Q: The target is an N-acetyltransferase domain-containing protein from an unclassified member of the Euryarchaeota, possibly just one domain of it. Its sequence is MAVTPWTIRPIEEGDAPEILLLARSLDKWFNAEGLTKMSHDLRRHEGFVAVRGIRLVGFVTWEPLPSRRANLSWMGVAEAEQGRGIGKGLLEALVRAVRREGVTAVEVSTVADAVDYEPYERTRAFYRAMGFVDERVDPRFWGTGDDRYDRLVLRLDVAPGPDAPDPTP

The starting design, a 79-residue minibinder, is MSRKKLFRSKKRKYGDFIYYIASEEGKGDIVFQFKDPLTGEYEVDFIELEKVNEEEAVKKAKEAIDEYIKEKEKKYKKR

Modelled complex:
């Protein structure tokens, strides 16, 4: 049986509940506090979804930062759909969109390398494979009391458009 | 696999509110979004259930809107 191809489109009105339902299913990466914050961010952040047929299978969101930067705020791909290039496609759509806005770098925050938890290792590996480089570590950024962990900030430079007239960047 | 039933995020109405629901049959969670008719702003909420079907999801979304109205009583009295 042929698998319906996936496509990427901008987030639309009414997508937020399906995005959050998908994020809820990714409980190795998103806890209740994260889902609450995501629900607020989805009202203001722009982004894209990946869709297979009528099923939402991935998402990415972003917000502007000072100094012509953008923060990649939330990203996820349905567990059954991982490893099929969807995350790469979402990131490429994000980069094209923020380039049009004059953004010169995308930041993303994730759990630092010192945390030995395999899903976070996969997250870091994905971003590094996409060309993100380590920019800084903010010590004890997340958590409370003695249960704190470091934030790793990764950066992806956004190349300017071509020098000569070209079809698209 | 597409065998699991999805409660589609289709536009629904409850009084002057517009709302959307997402849930999968057999999951313990309902996610819904509603648009405040006075501000035009969207609110998103989660409701945990032991078992979900569409009828129960709609009932819970309406209850959440009713509680939202109650919590915002001052705003709605002013209209």
């Amino acid at each position: 049986m042929a698998v319906t191809p996936w496509t990427i489109r901008p987030i639309e009105e009414g997508d937020a509940p399906e995005i959050l339902l998908l994020a809820r299913s990714l409980d190795k990466w998103f806890n209740a506090e994260g889902l609450t914050k995501m629900s607020h961010d989805l009202r203001r952040h722009e982004g894209f979804v990946a869709v297979r047929g009528i099923r939402l299978v991935g998402f990415v969101t972003w917000e502007p930062l000072p100094s012509r930067r953008a923060n990649l705020s939330w990203m996820g791909v349905a567990e059954a759909e991982q490893g099929r290039g969807i995350g790469k496609g979402l990131l490429e759509a994000l980069v094209r969109a923020v380039r049009r806005e004059g953004v010169t770098a995308v930041e993303v925050s994730t759990v630092a390398d010192a945390v030995d938890y395999e899903p976070y290792e996969r997250t870091r590996a994905f971003y590094r494979a996409m060309g993100f480089v380590d920019e800084r570590v903010d010590p004890r950024f997340w958590g409370t009391g003695d249960d704190r962990y470091d934030r790793l900030v990764l950066r992806l430079d956004v190349a300017p458009g071509p020098d000569a007239p070209d079809p698209t960047p | 696999m597409s065998r699991k039933k999805l409660f589609r995020s289709k536009k629904r109405k409850y009084g002057d509110f517009i709302y959307y629901i997402a849930s999968e049959e057999g999951k313990g969670d309902i996610v819904f979004q509603f648009k405040d008719p006075l501000t035009g702003e969207y609110e998103v909420d989660f409701i945990e259930l032991e078992k979900v079907n569409e009828e129960e999801a709609v009932k819970k979304a309406k209850e959440a809107i009713d509680e939202y109205i109650k919590e915002k009583e001052k705003k709605y009295k002013k209209r």

Where do they meet?

A: Mainly along a target helix, where P17, L20 and L21 form a nonpolar patch between E18 and R24. The target's E13, G14, R43, I54 and R55 lie around it, and the binder covers the site with strands and a loop. All structures and binding effects here come from computation, not experiment.

Q: With the starting design as the incumbent, what would you expect A22Y+E43K to do to binding?

A: Probably weaken it greatly, so the incumbent stays. Binder A22, on strand 2, lies against target P17, E18 and L21, and binder E43, on strand 4, forms a salt bridge with target R43. The candidate has no reliable pose. Tyrosine may crowd the helix and lysine may repel the arginine, but their effects cannot be separated.

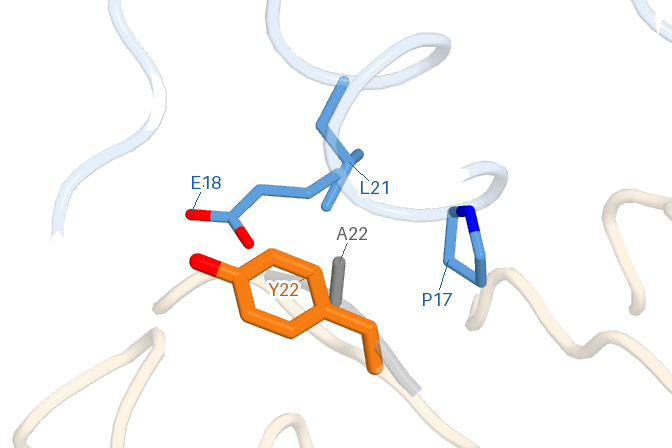
A22Y beside target P17, E18 and L21, with the old side chain gray, the new one orange and target residues blue. These views use one predicted model apiece and draw its polar contacts as dashes; only those that persist from model to model count as bonds in the text.

Q: With S9A+S23M+V44M, does the binder become less sticky?

A: No, it is predicted to be about equally sticky, and the incumbent stays. On strand 4, methionine 44 settles against target A16, L20, S39 and L42, where valine hardly reaches. However, alanine 9 loosens the binder loop's contact with target E18, and the bridge to target R43 goes. Binder position 23 only grazes target L21 either way. Gains and losses may cancel.

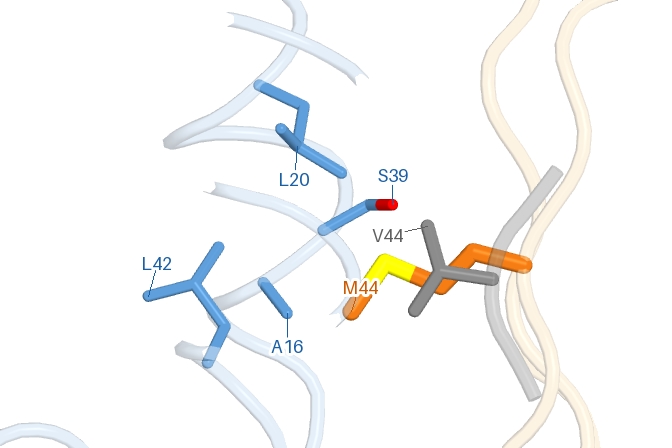
V44M with target A16, L20, S39 and L42.

Q: Does A22F+E24D+D29E raise, lower or preserve binding?

A: It lowers predicted binding and is dropped, with no dependable pose to inspect. In the incumbent, binder E24 touches target L21 and pairs with target R55, while binder D29 pairs with target R24. Both changes keep the charge but alter its reach. Another ring at binder position 22 makes crowding a suspect, though an unproven one.

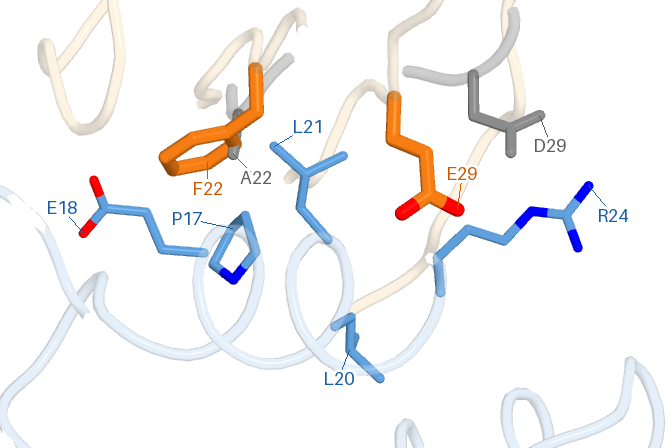
A22F and D29E laid onto the earlier pose, with target P17, E18, L20, L21 and R24.

Q: If Q33H goes in, is the complex more or less stable?

A: Less stable in the prediction, so glutamine stays. Binder Q33, on strand 3, rests against target P17. The histidine candidate cannot be placed with confidence; perhaps a rigid ring fits this spot less easily than a flexible amide.

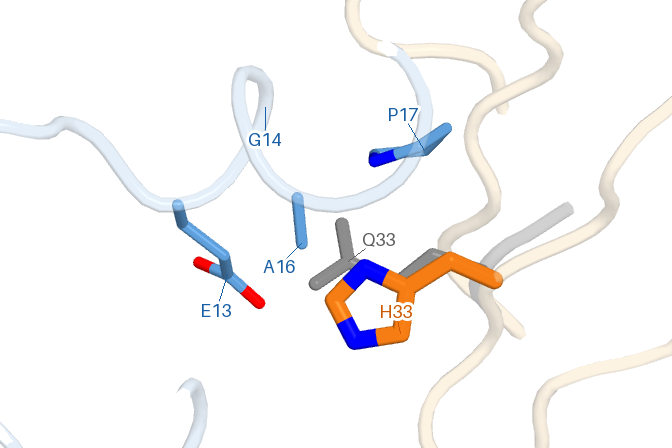
Q33H near target E13, G14, A16 and P17.

Q: In the model, does K27Q tighten or loosen the complex?

A: Neither appreciably, and it is not kept. The loop lysine has no lasting target contact, whereas glutamine lies against target R24. Binder K5 gains a salt bridge to target E18, but binder E48 loses its bridge to target R24 and binder D29 stops packing there. It looks like an even trade.

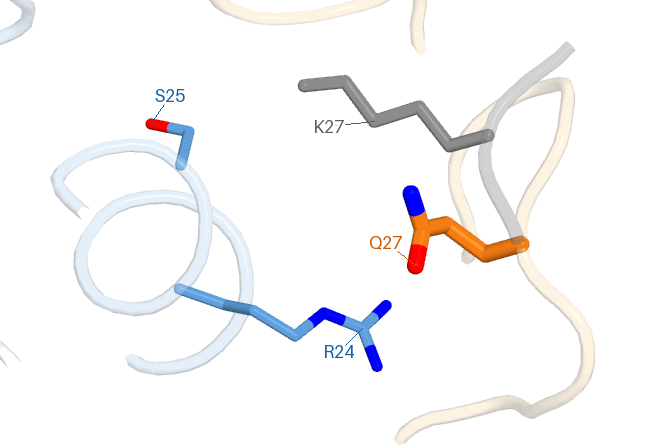
K27Q beside target R24 and S25.

Q: What is the expected outcome of E24S+Y42T?

A: Probably unchanged binding, leaving the incumbent in place. Serine 24 gives up the bridge to target R55 and most contact with target L21. Threonine 42 loses the tyrosine's hydrogen bond and packing with target E13 but keeps the backbone hydrogen bond to target R43. Neither original side chain seems essential.

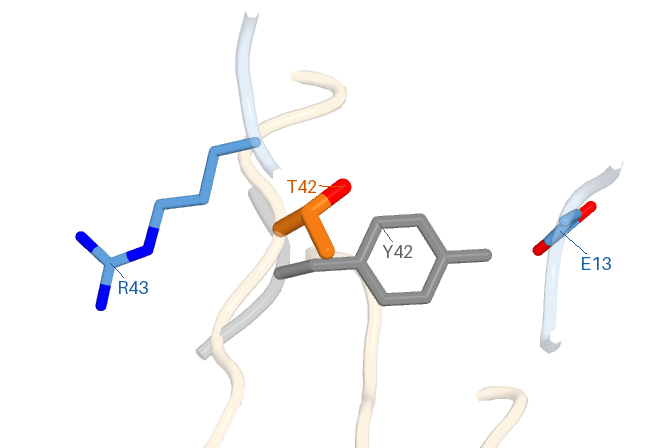
Y42T with target E13 and R43.

Q: What would you expect from V31D+K35E?

A: Probably much weaker binding, so neither is kept. Binder V31, on strand 3, covers target P17, L20 and L21, where burying an aspartate should be costly. Binder K35 only brushes target E13, but glutamate would bring like charges together. With no trustworthy pose, both explanations remain inferences.

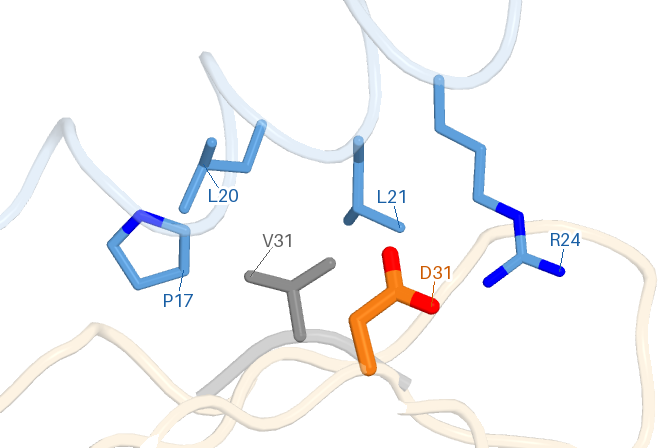
V31D facing target P17, L20, L21 and R24.

Q: Does K5L make the binder less sticky?

A: No, it is predicted to be far stickier and becomes the incumbent. The loop lysine has no persistent contact, while leucine packs against target E18, plausibly along the nonpolar stem of that side chain. Binder S9 gains a backbone hydrogen bond to the same glutamate. At target R24, binder K27 and F46 gain packing, while binder D29's packing and E48's bridge go. The leucine may help seat the whole loop.

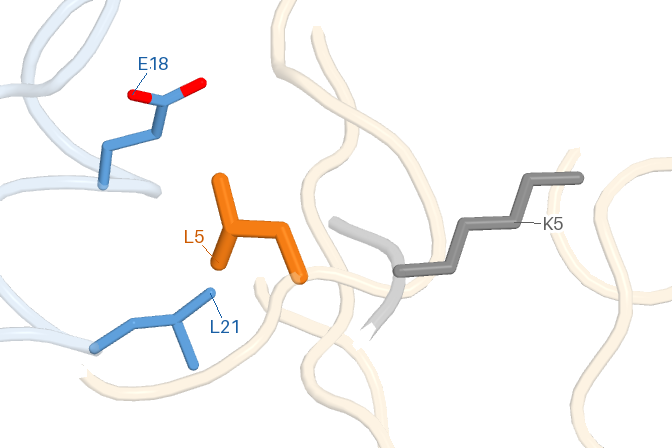
K5L with target E18 and L21, the old binder laid onto the new pose.

Q: Does M1S+V31A raise, lower or preserve binding?

A: It raises predicted binding, and both changes carry forward. Binder position 1 has no stable contact before or after. Alanine 31 still touches target P17 and L21 but lets go of L20. A smaller side chain may let the sheet sit more comfortably on the helix, although M1S could also contribute.

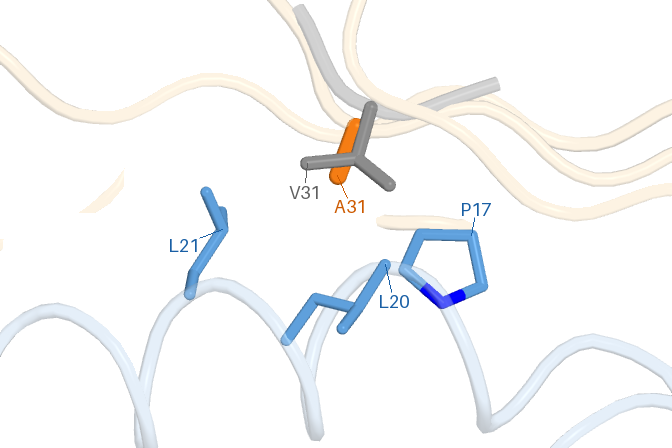
V31A facing target P17, L20 and L21.

Q: With R3M+A22V+E41D, is the complex more or less stable?

A: Less stable by prediction, so the incumbent holds. Methionine 3 keeps the arginine's contacts with target L21 and L22, valine 22 adds target L21 to P17, and aspartate 41 gains a bridge to target R44. Yet binder S9 loses its hold on target E18, and binder Y42 stops packing against target R43. Extra bulk at position 22 may shift the binder.

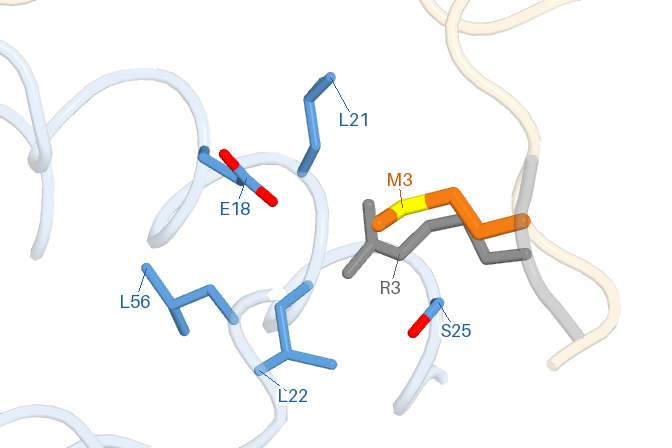
R3M near target E18, L21, L22, S25 and L56.

Q: Does D29Y+D45E tighten or loosen the modelled complex?

A: It loosens it greatly and is discarded. Tyrosine removes the charge that binder D29, on strand 3, offers target R24, while binder D45 has only a glancing contact with target L20 to lose. The missing salt bridge is a plausible cause, but there is no credible pose and neither change is isolated.

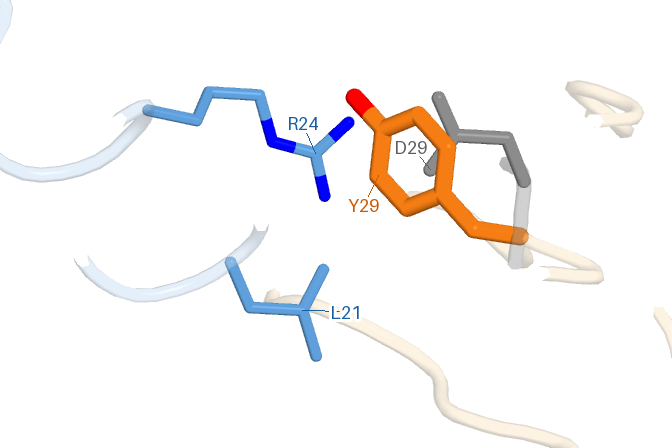
D29Y laid onto the earlier pose, with target L21 and R24.

Q: What is the expected outcome of E41D alone?

A: Probably unchanged binding, so it is left out. Neither acid holds a consistent target contact here. Binder V44 gains packing and a backbone hydrogen bond with target R43, while binder R3 slips off target L21. This suggests that the loss with R3M+A22V+E41D owes more to the other two changes.

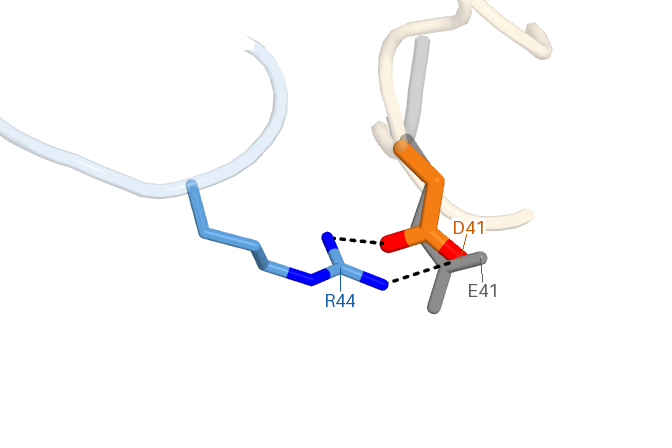
E41D near target R44.

Q: What would you expect Y42F to do, if anything?

A: Probably nothing, and tyrosine stays. The tyrosine now lies against target R43, whereas phenylalanine lies against target E13, and binder Q33 gains a hydrogen bond to the backbone of target A16. As with threonine earlier, the tyrosine's hydroxyl appears dispensable.

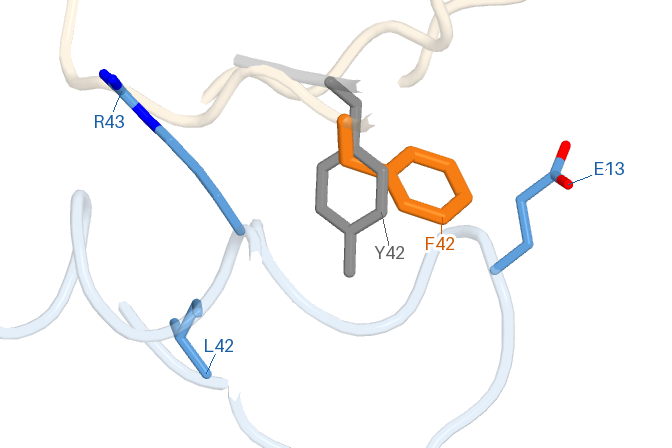
Y42F with target E13, L42 and R43.

Q: Is S23L+A31W+F46M less sticky?

A: Yes, much less sticky in the prediction, so it is set aside. Tryptophan 31 reaches target L20 and L35 as well as P17 and L21, but methionine 46 loses the phenylalanine's packing on target L20 and R24. Binder R3 and V44 also come away from the helix's leucines, and leucine 23 still only skims target L21. The tryptophan may prop the surfaces apart, though losing the phenylalanine could matter too.

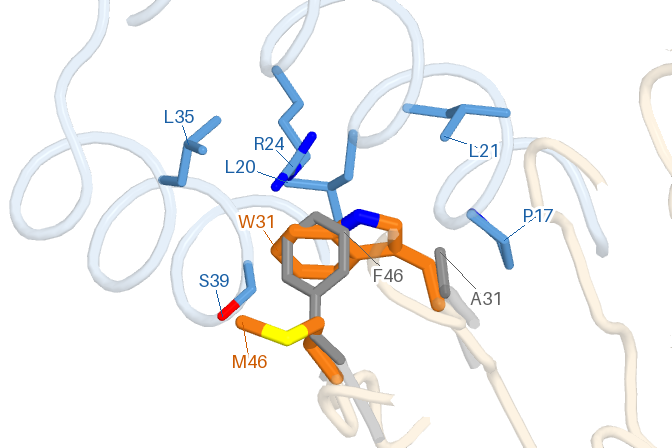
A31W and F46M with target P17, L20, L21, R24, L35 and S39.

Q: Does R8Y+Y20Q raise, lower or preserve binding?

A: It lowers predicted binding sharply, and the incumbent remains. Binder R8, in the loop, bridges to target E18, packs against target I54 and hydrogen-bonds to its backbone. Binder Y20, on strand 2, covers target E13 and G14 and hydrogen-bonds to E13. The candidate has no convincing pose, perhaps because it gives up both the positive charge and that well-placed ring.

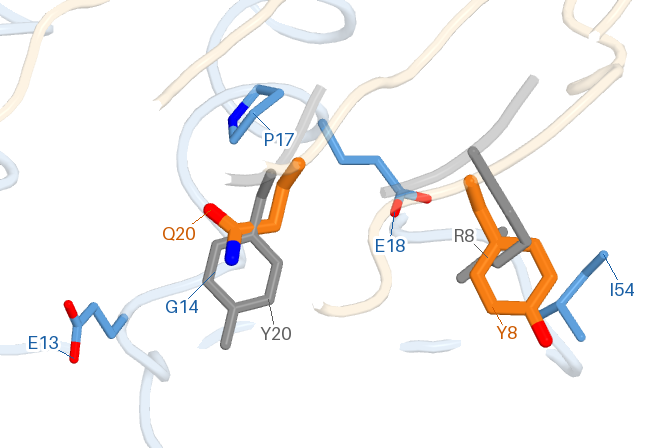
R8Y and Y20Q with target E13, G14, P17, E18 and I54.

Q: If S9L goes in, is the complex more or less stable?

A: About equally stable as modelled, so serine stays. Binder S9 hydrogen-bonds with target G14 and E18, whereas leucine makes no regular contact, and binder R8 stops packing against target I54. The contacts do not explain why these losses cost so little.

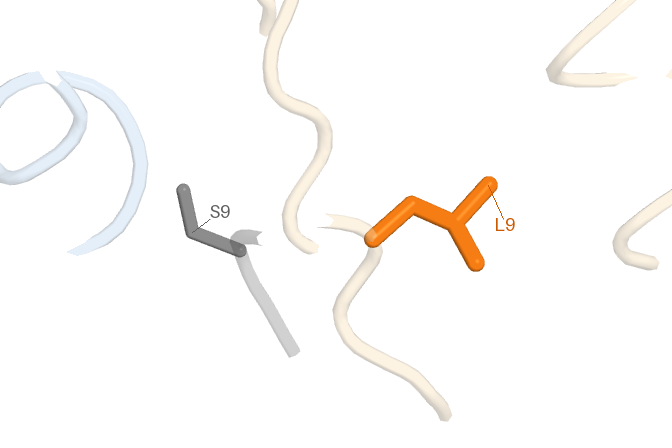
S9L, with the old binder laid onto the new pose and no target residue close enough to draw.

Q: In the model, does R3L+K27Y+F32L tighten or loosen the complex?

A: It tightens the modelled complex and becomes the incumbent. Leucine 3 offers target L21 and L22 a nonpolar partner in place of arginine. Tyrosine 27 lies against target R24 without the lysine's like charge, and binder position 32 still scarcely meets target P17. Binder A31 gains contact with target L20, and binder V44 with target R43. Better-matched chemistry may explain the gain, but no single change earns the credit: methionine 3 appears in a losing candidate, and glutamine 27 makes little difference.

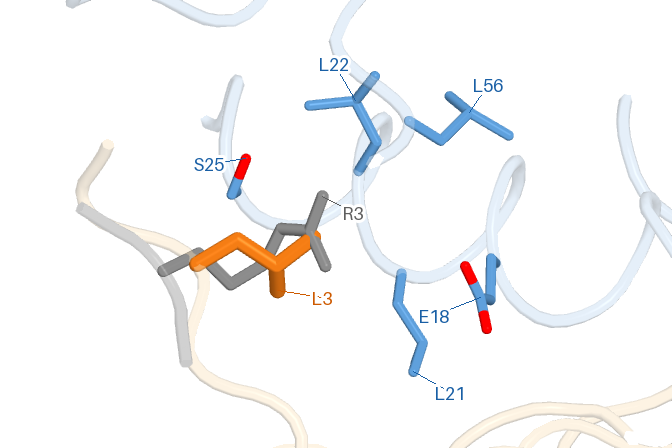
R3L near target E18, L21, L22, S25 and L56.

Q: Which design is best overall?

A: That incumbent, carrying M1S+R3L+K5L+K27Y+V31A+F32L, is predicted to bind far better than the start, with a confidently modelled interface. Its sequence is SSLKLLFRSKKRKYGDFIYYIASEEGYGDIALQFKDPLTGEYEVDFIELEKVNEEEAVKKAKEAIDEYIKEKEKKYKKR

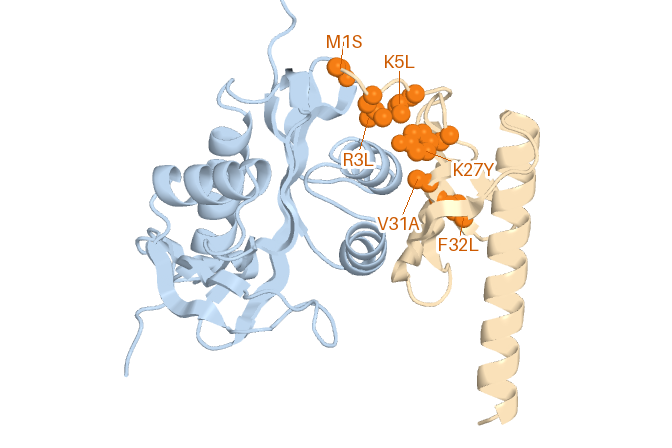
The whole final complex, with the target pale blue, the binder pale orange and side chains that differ from the start as orange spheres.

Q: What does this target want from a binder?

A: The predictions favor a close, nonpolar fit along its helix. Leucine at binder position 5, against target E18, is the clearest single gain. The best design also puts leucine 3 on target L21 and L22, small alanines at 22 and 31 over target P17 and its neighbors, and phenylalanine 46 on target L20. Around these, the predictions favor keeping binder R8 for target E18, Y20 for target E13, Q33 beside target P17, and D29 with an uncharged Y27 for target R24. Binder positions 9, 41 and 42 look tolerant.

The changes to avoid are histidine at binder position 33 and, on the evidence of combined changes, added bulk at 22, a charge or large ring at 31, and like charges facing each other. Extra contacts alone do not ensure better predicted binding.